The target is a type II toxin-antitoxin system HicA family toxin from an unclassified Mesorhizobium.

Target sequence: MKAAHRQTLDKIFANPVSASIKWRDVETLLVALGARVSEGRGSRVRFTLNGITLRVHRPHPSPDTKAYVVREIRTFLIDSGVEL

Starting antibody Fv, numbered sequentially along each chain (H: marks heavy, L: light, and target residues have no prefix): VH: EVQLVESGGGLVQPGGSLRLSCAASGFTLDDIFMHWVRQAPGKGLEWVASILAKYIYTSYADSVKGRFTISADTSKNTAYLQMNSLRAEDTAVYYCARIGRKRGGRRRPNKGLDYWGQGTLVTVSS VL: DIQMTQSPSSLSASVGDRVTITCRASQSISNSLAWYQQKPGKAPKLLIYSASSLQSGVPSRFSGSRSGTDFTLTISSLQPEDFATYYCQQTYRRTPMTFGQGTKVEIK

This is the structural model for those sequences.
């Protein structure tokens, strides 16, 4: 795993929940972990990894990932069974 | 060889406390999920709590939230279940188990719980 | 939460019989299902993972299959040592873990 991806992963799991993680870094991490990306209407995006699906909205206009989305990403990563 | 050994069960009165231990050997606890699953006499399997020690990521069944605390000490390769405010319905054999190990971070089947301890009995009775 | 509905609750069969146990998930879980065998006084033992993959050391008379949200454990020729209770578990969500209520298999 690249150092940048490790850093993003560690930020996702940091306590308290961060609200300053750049969405681009999250998306890059998920793709690097092997997630398939599907576009929906508007800001909707879906990630599929190991049979698990995450459905979220890309942030607008801020590039930052909101805390509740970080919690959803945590659940997605946990359920997909990737090595953390 | 992978082994999980539970300890700390016993007889306790309602409202009492116990701490269960799950000593692991043959693997390191750091980056694997450990789970507590219980079975009341004559009943099925019920998930209790989980921990991923690396991130101190914990989760609890609704029936135990606020009363039980899962933790891990990676220097001792041991997971713990602190049980407070015990009730008669907490009477069960408590197993610790690990999720099936996978290699790499991208593709693998979820293997379920491939190693279990032999269990420790907790009896909550006046 | 994902509910697992297992049937039958119990069954009796003779040595040599083909035995089928079913488990239904309350939502799509892909192939994310495990089967366990538990003998009295012992911890559960993993038999099948990913719906149809046989765990190492498990006899080939055990098999698993999926049709949509319906999952089946089959014992092709029941042996005396197969007297046990069998549980399914969805492995789609790591937490909460949810199990079927179990199927007790009794040998006539």

All structures and binding outcomes here are computed predictions rather than measurements.

Problem: The starting design is the first incumbent. Its H:Y57, in CDR-H2, lies against the target's helical F13 and I78. What does H:Y57F do?

Solution: It is predicted to impair binding. Phenylalanine keeps I78 but loses F13, so the hydroxyl may help position the ring.

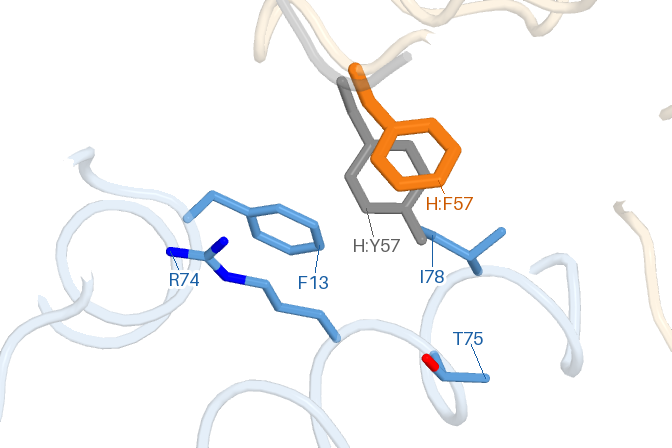
H:Y57F near target F13, R74 and I78, with the old side chain gray, the new one orange and target residues blue. Dashes in these pictures mark polar contacts in a single prediction; the text counts only contacts that most of the models share.

Problem: Nearby H:Y55 hydrogen-bonds to R6 and D10 and rests against D10, F13 and L84. Can H:Y55M do that job?

Solution: The variant ranks lower and cannot be placed reliably on the target. Methionine lacks both ring and hydroxyl, probably too much to give up.

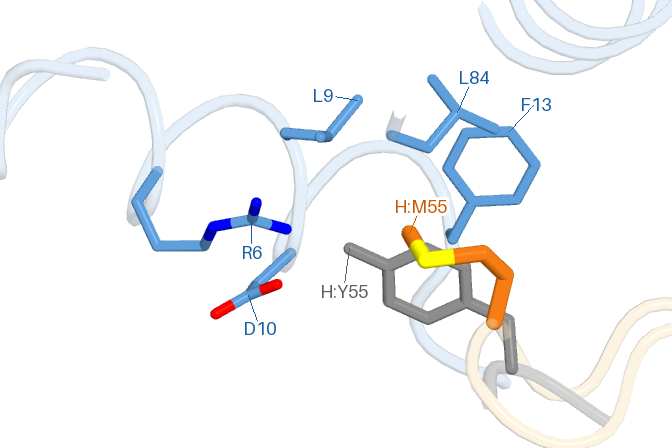
H:Y55M with target R6, D10, F13 and L84.

Problem: In CDR-L3, L:R93 forms a salt bridge with D79. What follows from L:R93G?

Solution: Predicted binding is greatly impaired, and the binding mode becomes uncertain. Glycine removes the charge pair and may also loosen the loop.

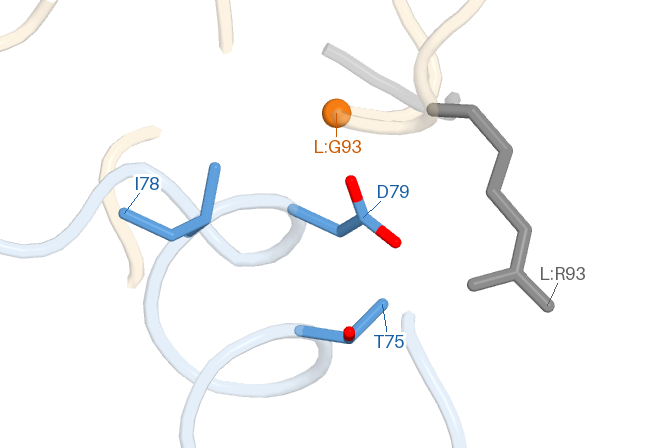
L:R93G overlaid on the earlier pose, near target I78 and D79.

Problem: Next door, L:Y92 leans on the strand residue I52. How does L:Y92F compare?

Solution: It ranks about level, and the incumbent stays. The I52 contact survives, suggesting that the ring suffices here.

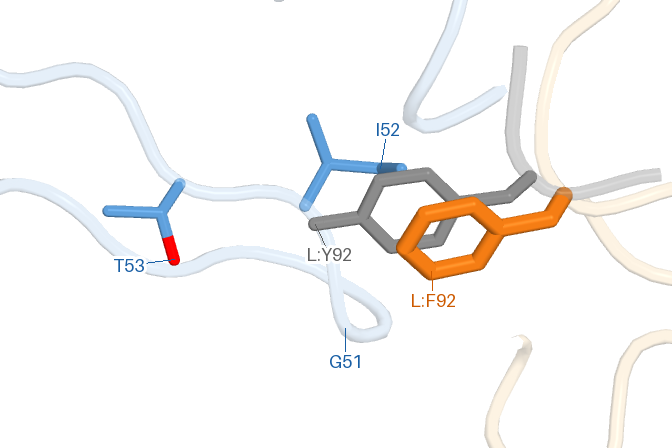
L:Y92F beside target G51, I52 and T53.

Problem: H:F33, in CDR-H1, sits against I78. What happens with the smaller side chain of H:F33V?

Solution: The ranking hardly moves, so the change is not kept. Valine only grazes I78, but the pose shifts, bringing H:L52 against F13 and H:R101 against E83, which may compensate.

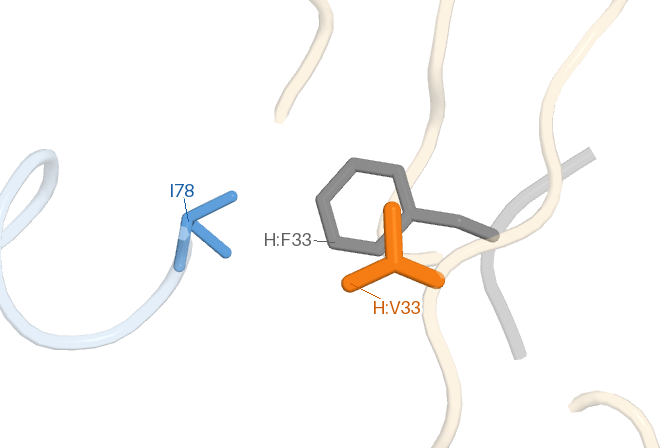
H:F33V beside target I78.

Problem: Back at H:Y57, which touches F13 and I78, what comes of H:Y57N?

Solution: This design ranks far lower, with no dependable pose. A short polar amide is probably poor cover for two hydrophobic residues.

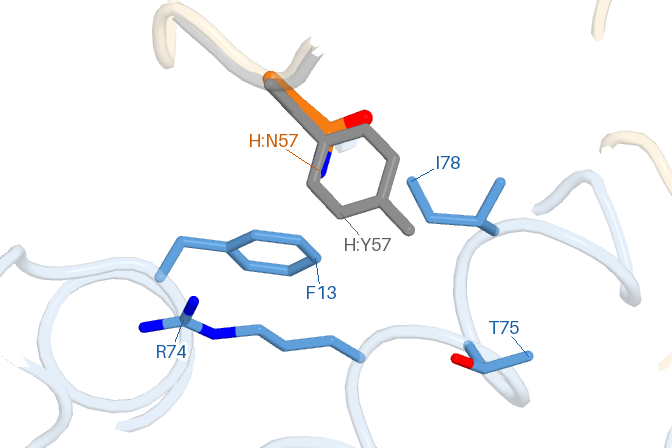
H:Y57N overlaid on the earlier pose, near target F13 and I78.

Problem: L:R94 contacts I78 and hydrogen-bonds to its backbone, while its own backbone bonds to D79. With H:Y57 still on F13 and I78, how does H:Y57M/L:R94F fare?

Solution: The pair is predicted to impair binding severely, and its placement is uncertain. The earlier rounds make losing the tyrosine a suspect, but neither change is isolated.

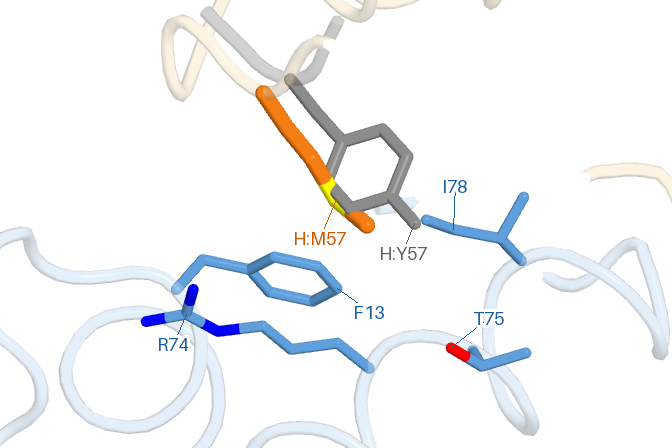
The H:Y57M change near target F13 and I78.

Problem: H:G104, in CDR-H3, only brushes E83. What is the effect of H:G104V?

Solution: It is predicted to improve binding and joins the incumbent. Valine makes no lasting target contact, yet H:R103 gains a salt bridge with E83, H:R106 a backbone-to-backbone hydrogen bond with E83, and H:R107 a contact with N50. Replacing flexible glycine may favor a loop shape that presents these neighbors.

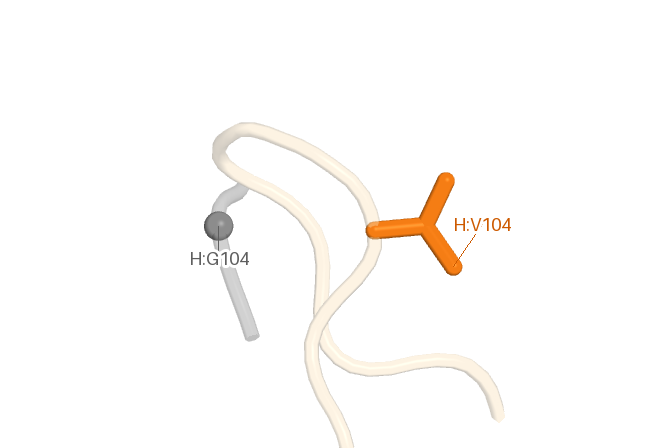
H:G104V with the old binder overlaid on the new pose, and no target residue near enough to draw.

Problem: In this incumbent, H:L52 skims L84, and H:Y57 meets F13, R74 and I78. What about H:L52K/H:Y57W?

Solution: The round ends with a far lower rank and no trustworthy pose. A charge near hydrophobic L84 or an oversized ring could be responsible; the two cannot be separated.

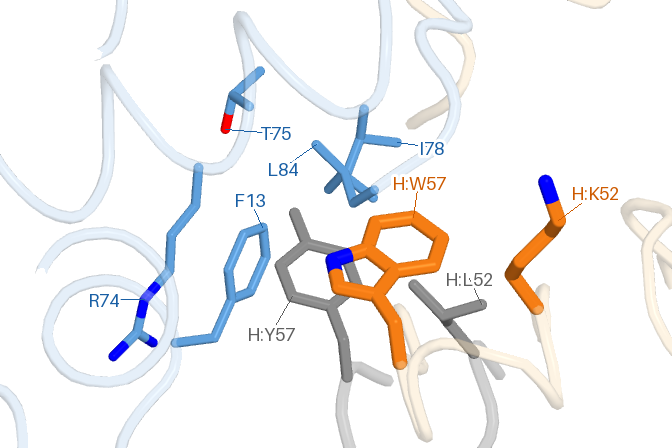
H:L52K/H:Y57W near target F13, R74, I78 and L84.

Problem: L:S32, in CDR-L1, has no persistent target contact. L:R94 lies against I78 and D79, with a hydrogen bond to each. Where does L:S32F/L:R94L land?

Solution: It ranks higher, and both changes are carried forward. L:F32 covers G51 and I52, while L:L94 retains only the backbone bond to D79. H:P109 now meets N50 and H:N110 hydrogen-bonds to the backbones of I78 and D79, while the contacts gained with H:G104V disappear. New hydrophobic burial and a resettled CDR-H3 plausibly outweigh the losses, though neither change can be credited alone.

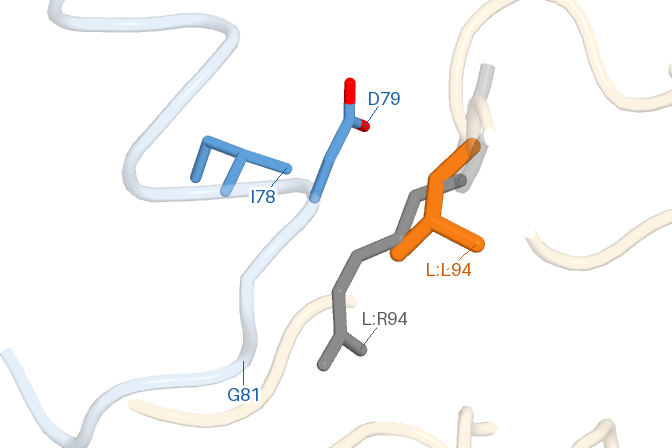
The L:R94L change near target I78, D79 and G81.

Problem: H:Y57 still spans F13, R74 and I78. What does H:Y57R bring?

Solution: Predicted binding suffers greatly. Arginine keeps F13 but loses I78 and puts a positive charge near R74, a likely repulsion. A new hydrogen bond from H:R101 to the V82 backbone apparently cannot compensate.

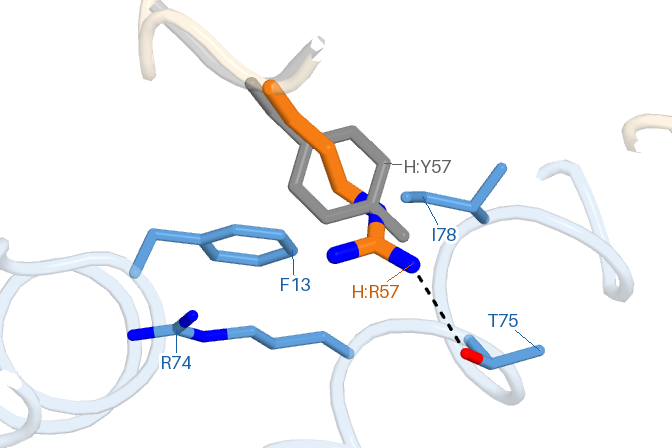
H:Y57R near target F13, R74 and I78.

Problem: H:R107 makes only glancing contact with the loop residue N50. Does H:R107Q make a difference?

Solution: It ranks much the same and is set aside. Glutamine rests against N50 and hydrogen-bonds to it, perhaps merely replacing bonds to water.

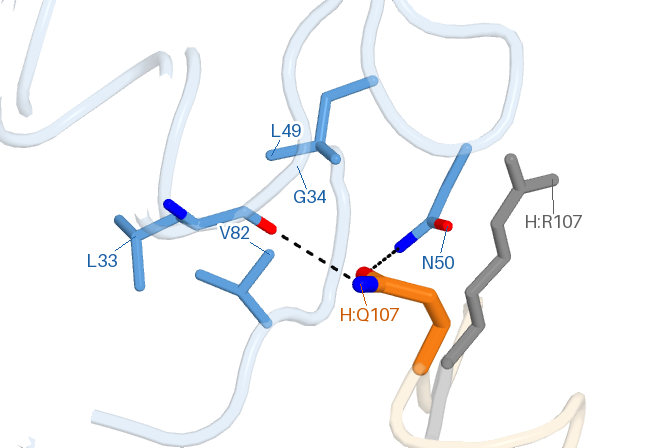
H:R107Q near target L33, L49 and N50.

Problem: L:T95, in CDR-L3, has no regular partner on the target. What results from L:T95H?

Solution: Predicted binding improves, making this the new incumbent. Histidine scarcely reaches I78, but L:L94 now settles against that residue, so the benefit may be indirect.

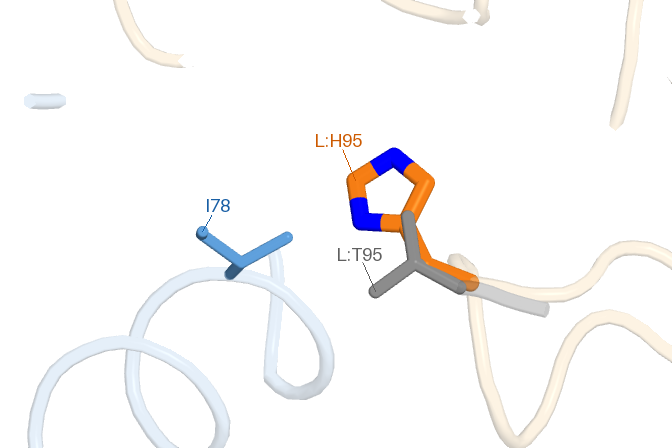
L:T95H beside target I78.

Problem: H:R108 now forms a salt bridge with E83. How does H:R108I perform?

Solution: It ranks lower. Isoleucine only grazes N50, S80 and G81, and although H:R107 gains contact with N50, the lost charge pair probably matters more.

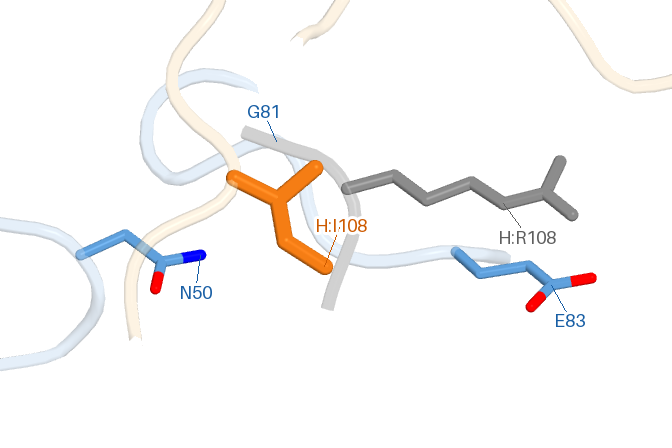
H:R108I near target N50, G81 and E83.

Problem: H:Y55 hydrogen-bonds to R6 and D10 and lies against D10 and F13. What does H:Y55F do?

Solution: The change is predicted to impair binding. The ring contacts L9, F13 and L84, and H:R107 gains a hydrogen bond to the G34 backbone, but the bonds to R6 and D10 are gone. As with methionine, the missing hydroxyl is a likely cause.

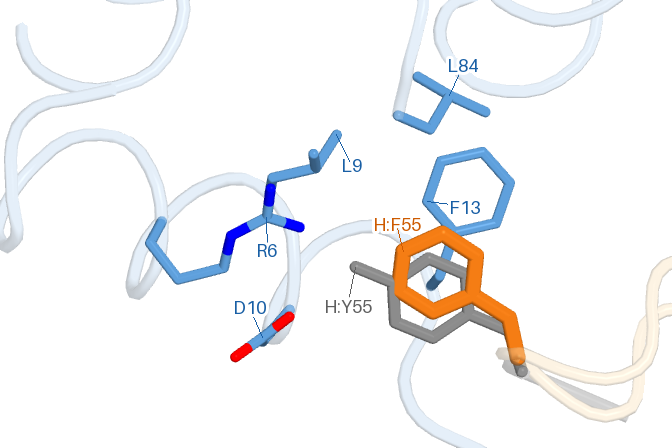
H:Y55F with target R6, L9, D10, F13 and L84.

The best design overall carries H:G104V/L:S32F/L:R94L/L:T95H. It ranks far higher than the start, with a confidently predicted interface.

Final sequence: VH: EVQLVESGGGLVQPGGSLRLSCAASGFTLDDIFMHWVRQAPGKGLEWVASILAKYIYTSYADSVKGRFTISADTSKNTAYLQMNSLRAEDTAVYYCARIGRKRVGRRRPNKGLDYWGQGTLVTVSS VL: DIQMTQSPSSLSASVGDRVTITCRASQSISNFLAWYQQKPGKAPKLLIYSASSLQSGVPSRFSGSRSGTDFTLTISSLQPEDFATYYCQQTYRLHPMTFGQGTKVEIK

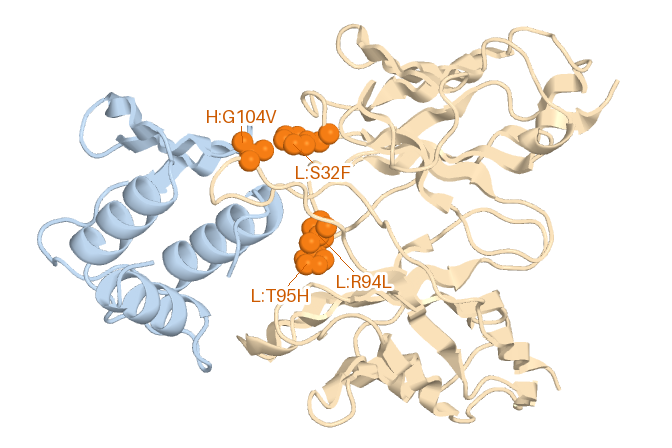
The final complex, with the target pale blue, the binder pale orange and side chains that differ from the start as orange spheres.

What does this target want from a binder? The predictions favor tyrosine at H:55, whose hydroxyl reaches R6 and D10, and at H:57, whose ring covers F13 and I78. They favor arginines at L:93 and H:108, paired with the acidic D79 and E83. Around I52 they favor aromatic cover: either tyrosine or phenylalanine at L:92, and phenylalanine at L:32, tested only together with leucine at L:94. Valine at H:104 and histidine at L:95 seem to help by arranging their neighbors, while H:33 and H:107 tolerate the replacements tried. The things to avoid are replacing either CDR-H2 tyrosine, even with phenylalanine, breaking either salt bridge, and placing a positive charge beside R74.